# Shaping a nanobody against a DUF4325 protein

A tryptophan sits on a strand of our target, a DUF4325 domain-containing protein from Alphaproteobacteria. Our nanobody binds, in the model, across this strand region and a neighbouring helix. All structures and binding effects here are computed, and experiments might tell a different story.

The target sequence: MIQYPMLANPAGSTTLAGSAMGRQMLAQLIEKTMPVSEPTLAFLDFAKVDIATGSFLREAVMGFRDFCRNAAGMIYPVVANANATIEEELATYLRGRNDAIWACTLDTDGTTTDPHILGELDSGQMNTIQLIAAHYPISAPDLAKLRPDDKIGTTAWNNRLATLSAKGMLKEVRHGKAKLFSPVMEAI

The starting nanobody: QVQLVESGGGLVQPGGSLRLSCAASGFEIEFYHLYWVRQAPGKGPEWLSHMNAVNGTKKYTDSVKGRFTISRDNAKNTLYLQMNSLKPDDTAVYYCVARHILFRGIVYWGQGTQVTVSS

In silico complex, binder last:
């Protein structure tokens, strides 16, 4: 796993505010990110951050998610240790944009607890991710077999999976001929 | 429209049994952690029972353990509470609660059904 503290100087301000600071953080995250050989979670660790504004969160967090999806495809960002106010700021930004990100608590020993999703997904994406959370790892053909009454063929399932993967909600691994999907974090 | 509707409450004598039902519409209960909660007059809510959606584990508070059984039928989209050996202290409004396995902020409550245990 990869852990990126969002508070670069713990002795300084505990406020992460504004688009300019968010872009600076994004540039630092990109610079630190090295290629990986297997699916890897990158924890954006908000420990000791008191305030993060929506504009900071947009640029740094969602900007890094987009960077990973476009340029570091085995790296899956997760928001860790954000307080309730920060989680609500990020969730509010994501709602109405049909967008989402995984969040959790990350302990100092690397143990994760309380995995959950911030934001919003439409009804088709919601149906898909909750099926995957209950039946992972799973392929698009197996989803079609699992839900024949949904009347959604393998191509349509693949499109739904690709959309969720583009949002960083699913990790994708080839296993022989099959493309398998799992949630980035496991429900508890 | 998302809805949870409890039924099966009523008046029963001590030592009797009731089966509460909680019918869900607008979502599939398979993907929700499920709870039964009761509230007696003048008291705070008591969380009686929990069914974990991921691993199927059932938990009960000590006051009902051995007497109450939580169950679900995913095909009927319905949660149940079988209540045996009822006591006057079980008199309360009973609610079902559903919490999404992935989205923390998605929690639904039913309207409640009255259970009265009296001679």
């Amino acid at each position: 796993m990869i852990q990126y503290p969002m508070l670069a100087n713990p002795a300084g301000s505990t406020t992460l505010a504004g688009s300019a600071m968010g872009r600076q953080m994004l540039a630092q995250l990109i610079e630190k990110t090295m290629p990986v050989s297997e699916p890897t979670l990158a924890f954006l660790d908000f420990a000791k951050v008191d305030i993060a504004t929506g504009s900071f969160l947009r640029e740094a967090v969602m900007g890094f998610r987009d960077f990973c999806r476009n340029a570091a495809g085995m790296i899956y960002p997760v928001v860790a240790n954000a307080n309730a106010t920060i989680e609500e700021e990020l969730a509010t930004y994501l709602r109405g944009r049909n967008d989402a990100i995984w969040a959790c608590t990350l302990d100092t020993d690397g143990t994760t607890t309380d995995p959950h999703i911030l934001g919003e997904l439409d009804s088709g994406q919601m149906n898909t991710i909750q099926l995957i959370a209950a039946h992972y790892p799973i392929s698009a053909p197996d989803l079609a077999k699992l839900r024949p009454d949904d009347k959604i063929g393998t191509t349509a399932w693949n499109n739904r999976l690709a959309t969720l993967s583009a949002k960083g909600m699913l990790k994708e691994v080839r296993h022989g001929k099959a493309k398998l999907f799992s949630p980035v974090m496991e429900a508890i | 429209q998302v809805q949870l509707v409890e039924s099966g409450g009523g008046l029963v004598q001590p030592g009797g049994s009731l089966r509460l039902s909680c019918a869900a519409s607008g979502f599939e209960i398979e993907f929700y952690h499920l709870y039964w909660v009761r509230q007696a007059p003048g008291k705070g809510p008591e969380w009686l029972s929990h069914m974990n959606a991921v691993n199927g584990t059932k938990k009960y508070t000590d006051s009902v353990k051995g007497r109450f059984t939580i169950s679900r039928d995913n095909a009927k989209n319905t949660l149940y509470l079988q209540m045996n050996s009822l006591k006057p202290d079980d008199t309360a409004v009973y609610y079902c609660v559903a919490r999404h396995i992935l989205f923390r902020g998605i929690v639904y409550w039913g309207q409640g059904t009255q259970v009265t245990v009296s001679s």

Numbering runs sequentially along each chain, without an antibody scheme. At the start, the binder's CDR3 places Leu102 against that tryptophan, target Trp102, and pairs backbones with target Ile117. Binder Phe31, in CDR1, rests on the helix around target Gln130.

Every edit is to the binder. We compare each candidate with the best design so far and keep its edits only if it improves on that design.

## 1. N52Q + I101P

With N52Q + I101P, predicted affinity increases, and both edits stay. In CDR3, Ile101 only grazes target Ala133 and Ala187, whereas proline packs on Gln130 and may stiffen the loop. In CDR2, Gln52 gives up asparagine's faint contact with target Ile188. The pose shifts: binder Glu30 takes over the salt bridge to target Arg147 from Glu28, which now hydrogen-bonds to target Asn127.

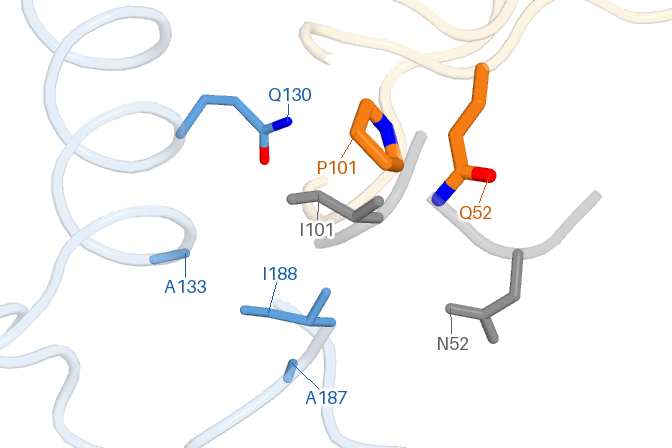
I101P and N52Q near target Gln130, Ala133, Ala187 and Ile188, with old side chains gray, new ones orange and target residues blue. Each close-up shows one of several predicted models, with close polar atoms joined by dashes; only those that persist from model to model count as bonds in the text.

## 2. F31I + L102P + R104W

F31I + L102P + R104W is predicted to weaken binding greatly. No reliable pose emerges, so we can only consider what is removed. Phe31 covers the target helix, and Arg104 in CDR3 forms a salt bridge with target Asp114. Proline also lacks a backbone NH, which could disrupt the pairing of position 102 with target Ile117.

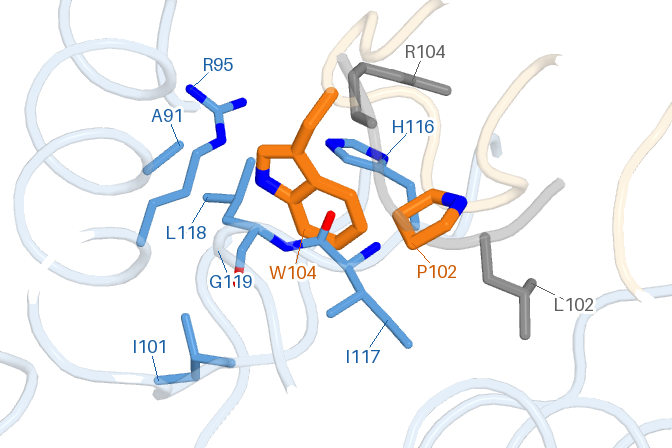
R104W and L102P, laid onto the earlier pose, near target Arg95, His116 and Ile117.

## 3. V54I + R104T

The candidate carrying V54I + R104T is predicted to bind more weakly. Isoleucine in CDR2 packs on target Gln130, which valine hardly reaches. Thr104 preserves the backbone bonds, but this short, neutral residue loses arginine's contacts with target Asp114 and His116. That loss probably outweighs the added packing.

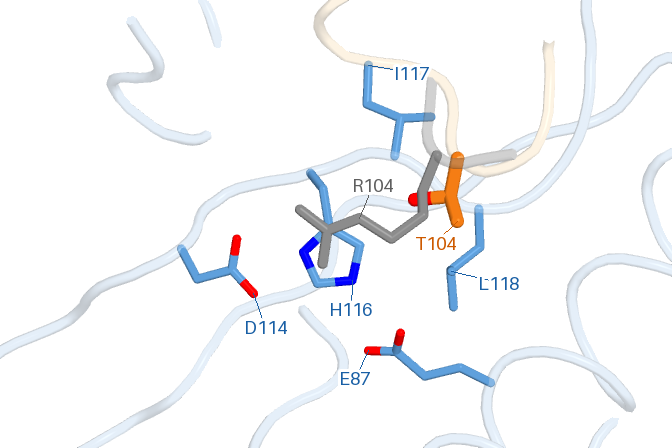
R104T near target Glu87, Asp114, His116 and Ile117.

## 4. P101L + L102Y

P101L + L102Y leaves predicted affinity about the same, so neither edit is kept. Leu101 loosens proline's contact with target Gln130. Tyr102 retains leucine's packing on target Trp102 and Ile117 and its backbone bond, and reaches Ile129 and Ala133 in a shifted pose. There seems to be room for an aromatic ring here.

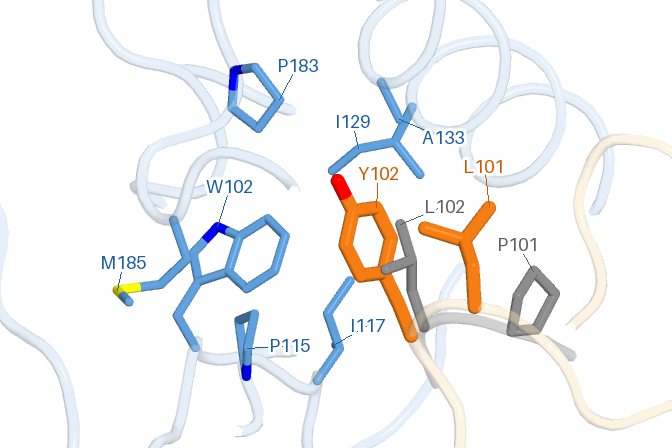
L102Y and P101L near target Trp102, Pro115, Ile117, Ile129 and Ala133.

## 5. E30D + I106T

Predicted affinity decreases with E30D + I106T. In CDR1, the shorter Asp30 loses the salt bridge to target Arg147, although binder Glu28 picks it up. In CDR3, Ile106 packs on target Glu120 and Met126, while the smaller, more polar threonine makes no lasting contact. With the bridge replaced, lost packing looks the likelier cause.

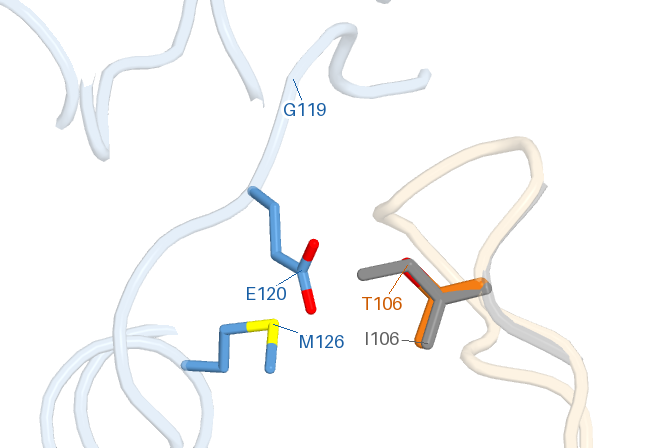
I106T near target Gly119, Glu120 and Met126.

## 6. F31Y + F103H

Together, F31Y + F103H are predicted to diminish binding. Tyr31 keeps phenylalanine's packing on the helix and adds hydrogen bonds to target Gln130 and Arg147. But Phe103, in CDR3, fills a largely hydrophobic patch including target Ile117, Leu121, Met126 and Ile129, and histidine holds only Met126. The pose shifts, and binder Arg104 loses its backbone bond to Ile117. A smaller, polar ring appears to suit this patch poorly.

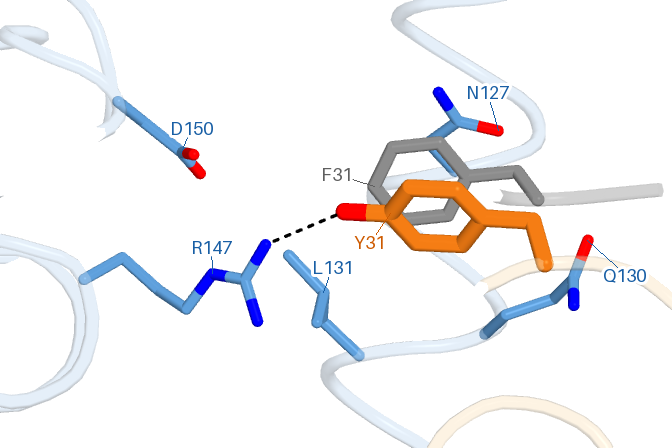
F31Y near target Asn127, Gln130, Leu131 and Arg147.

## 7. L102I + R104D

L102I + R104D is predicted to destabilize the complex severely, and the model cannot place the binder with confidence. Aspartate would put a negative charge where arginine pairs with target Asp114, so repulsion is plausible. Isoleucine branches closer to the backbone than leucine and may fit differently against target Trp102.

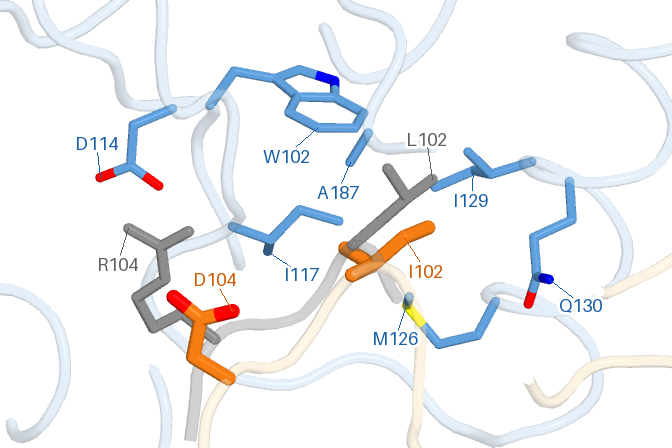
L102I and R104D near target Trp102, Asp114, Ile117 and Ile129.

## 8. P101G + F103Y

With P101G + F103Y, the nanobody is predicted to bind far more weakly. Glycine gives up proline's packing on target Gln130 and probably loosens CDR3. Tyr103 hydrogen-bonds to the backbone of target Leu121, but loses phenylalanine's packing on Gly119, Leu121 and Ile129. Nearby, binder Arg104 loses its backbone bond to Ile117 and Ile106 loses its packing, suggesting that the whole loop sits less well.

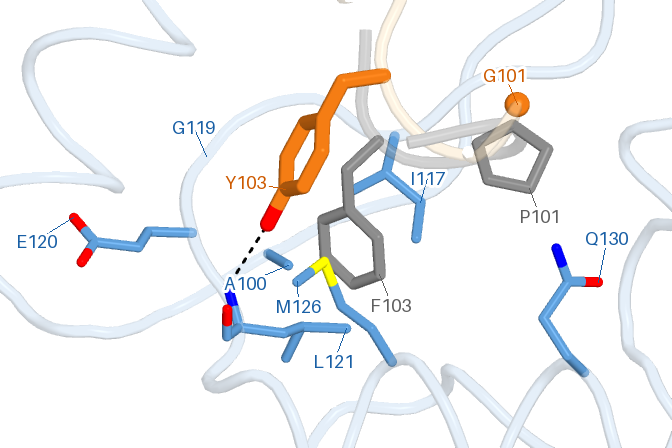
F103Y and P101G near target Ile117, Leu121, Met126 and Gln130.

## 9. E28T + R104F + I106Q

Predicted affinity decreases sharply with E28T + R104F + I106Q. Thr28, in CDR1, drops the hydrogen bond to target Asn127. Phe104 still lies against target His116, but arginine's salt bridge and hydrogen bonds are gone. Polar Gln106 leaves target Glu120 and Met126, and the pose shifts. The losses are too widespread to pin on one edit.

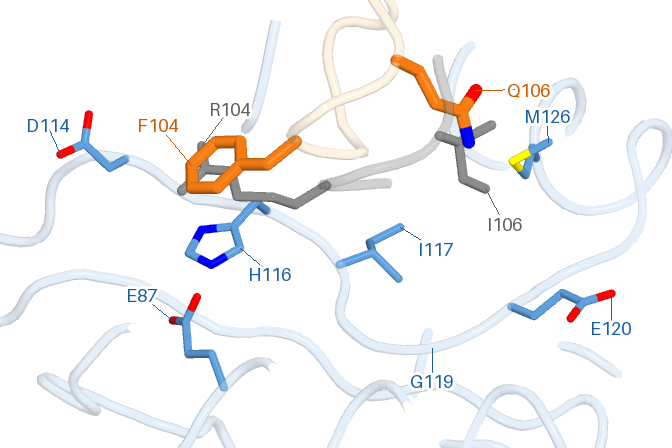
R104F and I106Q near target Asp114, His116, Glu120 and Met126.

## 10. F31L + A53H

F31L + A53H is predicted to weaken binding. In CDR2, His53 hydrogen-bonds to target Gln130, which alanine only brushes. Leu31 keeps Gln130 but loses phenylalanine's contacts with Asn127 and Leu131, so a broad ring may cover this helix better. Binder Glu28 also replaces Glu30 at target Arg147, coming close to the like-charged target Asp150.

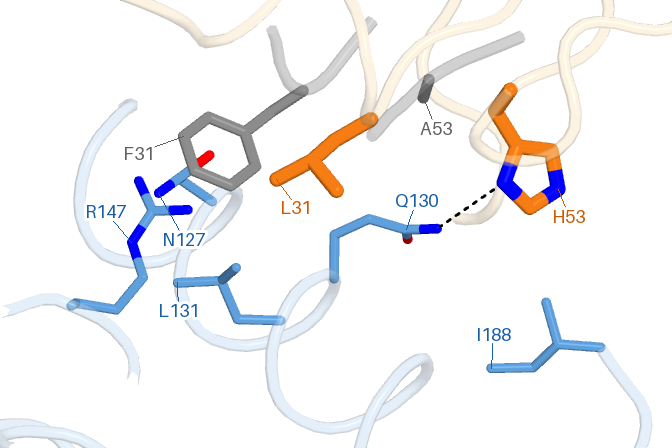
F31L and A53H near target Asn127, Gln130, Leu131 and Arg147.

## 11. F31Y + Y32K + L102V

The combination F31Y + Y32K + L102V is predicted to diminish binding greatly, with no dependable pose. Tyrosine at 31 has maintained the helix contacts before, so suspicion falls on the other edits. Valine may be too short to replace leucine against target Trp102. Lysine puts a charge in CDR1 where Tyr32 lightly touches target Met126.

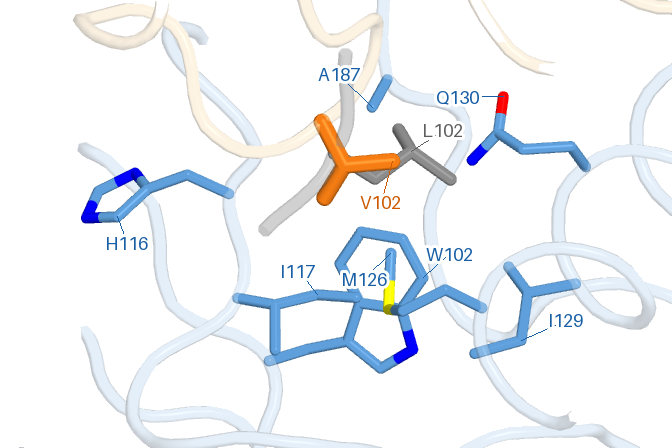
L102V near target Trp102, Ile117, Ile129 and Gln130.

## 12. E30I + F103L + R104Y

This candidate, E30I + F103L + R104Y, is predicted to bind much more weakly. Ile30 cannot form a salt bridge, and binder Glu28 takes over target Arg147 as the pose shifts. Leu103 retains only target Met126 from phenylalanine's patch, suggesting that hydrophobicity alone is not enough. Tyr104 hydrogen-bonds to target Asp114 and His116, but lacks arginine's charge and loses the backbone pairing with Ile117.

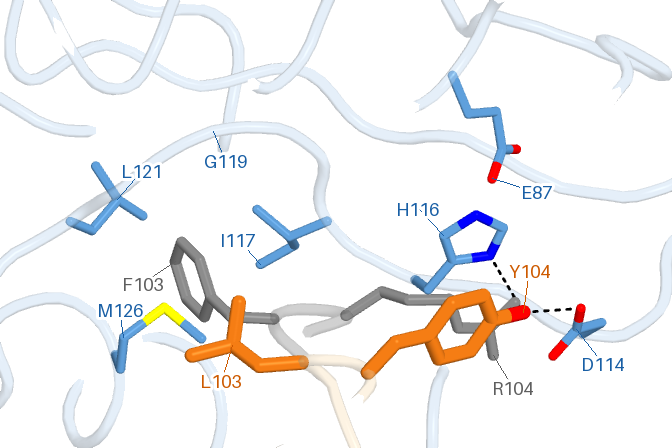
F103L and R104Y near target Asp114, His116, Ile117, Leu121 and Met126.

## 13. E28D + I106F

E28D + I106F is predicted to strengthen binding, and we carry both forward. Asp28 keeps the hydrogen bond to target Asn127, Phe106 packs on target Glu120 and Met126 as isoleucine does, and binder Val54 gains contact with target Ala134. The larger ring may cover its patch more fully, but such similar contacts do not clearly explain the gain.

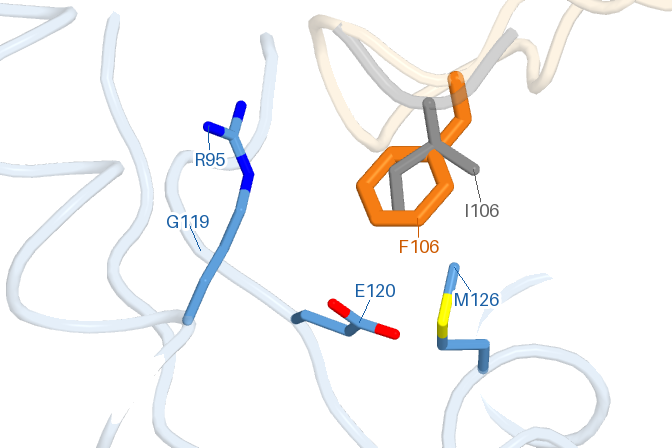
I106F near target Arg95, Gly119, Glu120 and Met126.

## 14. H33K + V54L + H100N

H33K + V54L + H100N is predicted to stabilize the complex, and this becomes the best design so far. The longer Leu54 trades target Ala134 for Gln130 and Leu131. In CDR3, Asn100 replaces histidine's packing on target Met126 and Gln130 with a hydrogen bond to Gln130. Position 33, in CDR1, has no stable contact before or after.

Binder Phe31 adds a backbone bond to Gln130 and Leu102 gains target Ile129 and Ala187, although Asp28 lets go of Asn127. A closer fit around the helix may account for the improvement.

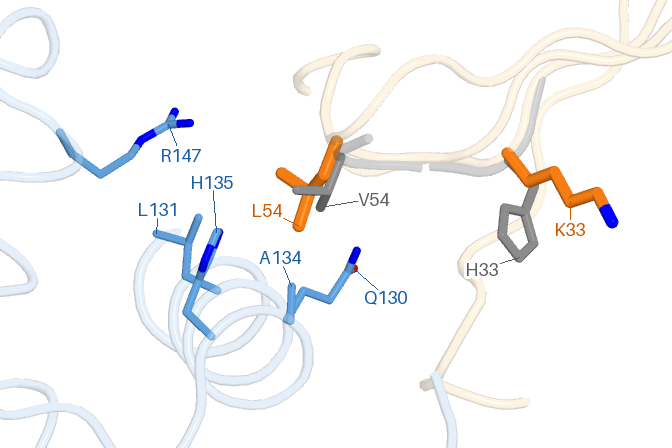
V54L and H33K near target Gln130, Leu131, Ala134 and Arg147.

## 15. E30N + F106L

With E30N + F106L, predicted affinity decreases steeply. Neutral Asn30 loses the salt bridge to target Arg147, and no other residue takes it over. Leu106 loses the ring's packing on target Glu120 and Met126. Isoleucine can hold that patch, so shape probably matters as well as size. The pose shifts, and binder Phe31 loses part of its grip on the helix.

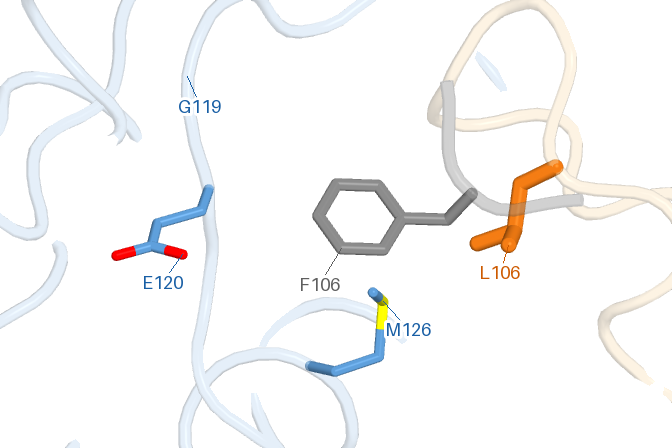
F106L near target Gly119, Glu120 and Met126.

## 16. N100R + R104H

Predicted binding is essentially unchanged by N100R + R104H, and the edits are not kept. Arg100 preserves asparagine's bond to target Gln130, adds one to Asn127 and packs along the helix. His104 loses the salt bridge to target Asp114 and the hydrogen bond to His116, but still packs on His116 and pairs with Ile117. Gains and losses may cancel.

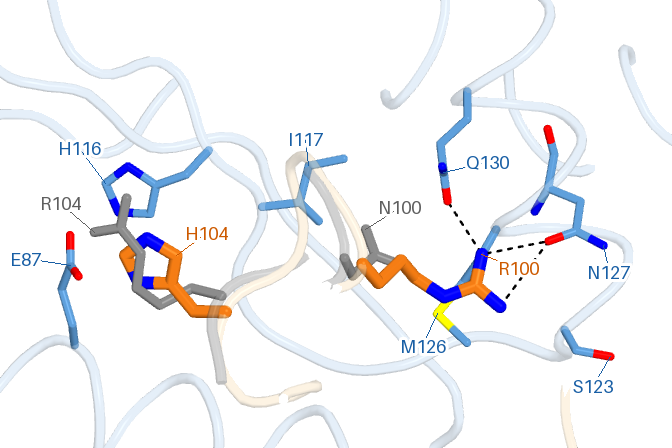
R104H and N100R near target His116, Ile117, Met126, Asn127 and Gln130.

## What this target wants

The best design overall is candidate 14. It carries E28D + H33K + N52Q + V54L + H100N + I101P + I106F and, with a confidently modelled interface, is predicted to bind far more tightly than the start.

Its sequence: QVQLVESGGGLVQPGGSLRLSCAASGFDIEFYKLYWVRQAPGKGPEWLSHMQALNGTKKYTDSVKGRFTISRDNAKNTLYLQMNSLKPDDTAVYYCVARNPLFRGFVYWGQGTQVTVSS

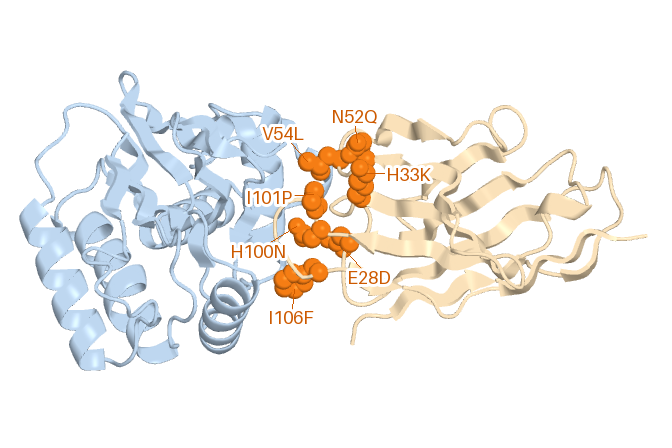
The final complex, with the target pale blue, the binder pale orange and side chains that differ from the start as orange spheres.

Because edits always come in groups, each preference is an inference. The predictions favor a CDR3 whose backbone pairs with target Ile117 at binder positions 102 and 104. Position 102 suits leucine, or possibly tyrosine, against target Trp102. Phenylalanine is preferred at 103, over target Leu121, Met126 and Ile129, and at 106, over Glu120 and Met126. Arginine at 104 complements target Asp114 and His116, though histidine is tolerated alongside Arg100.

Around target Gln130, the predictions favor a broad ring at binder position 31, leucine at 54, a hydrogen-bonding side chain at 100 and proline at 101. Glutamate at 30 offers the charge and reach for target Arg147.

They disfavor candidates with proline, isoleucine or valine at 102, smaller or more polar side chains at 103, an acid at 104, or threonine, glutamine or leucine at 106. In these models, a new hydrogen bond seldom makes up for lost packing.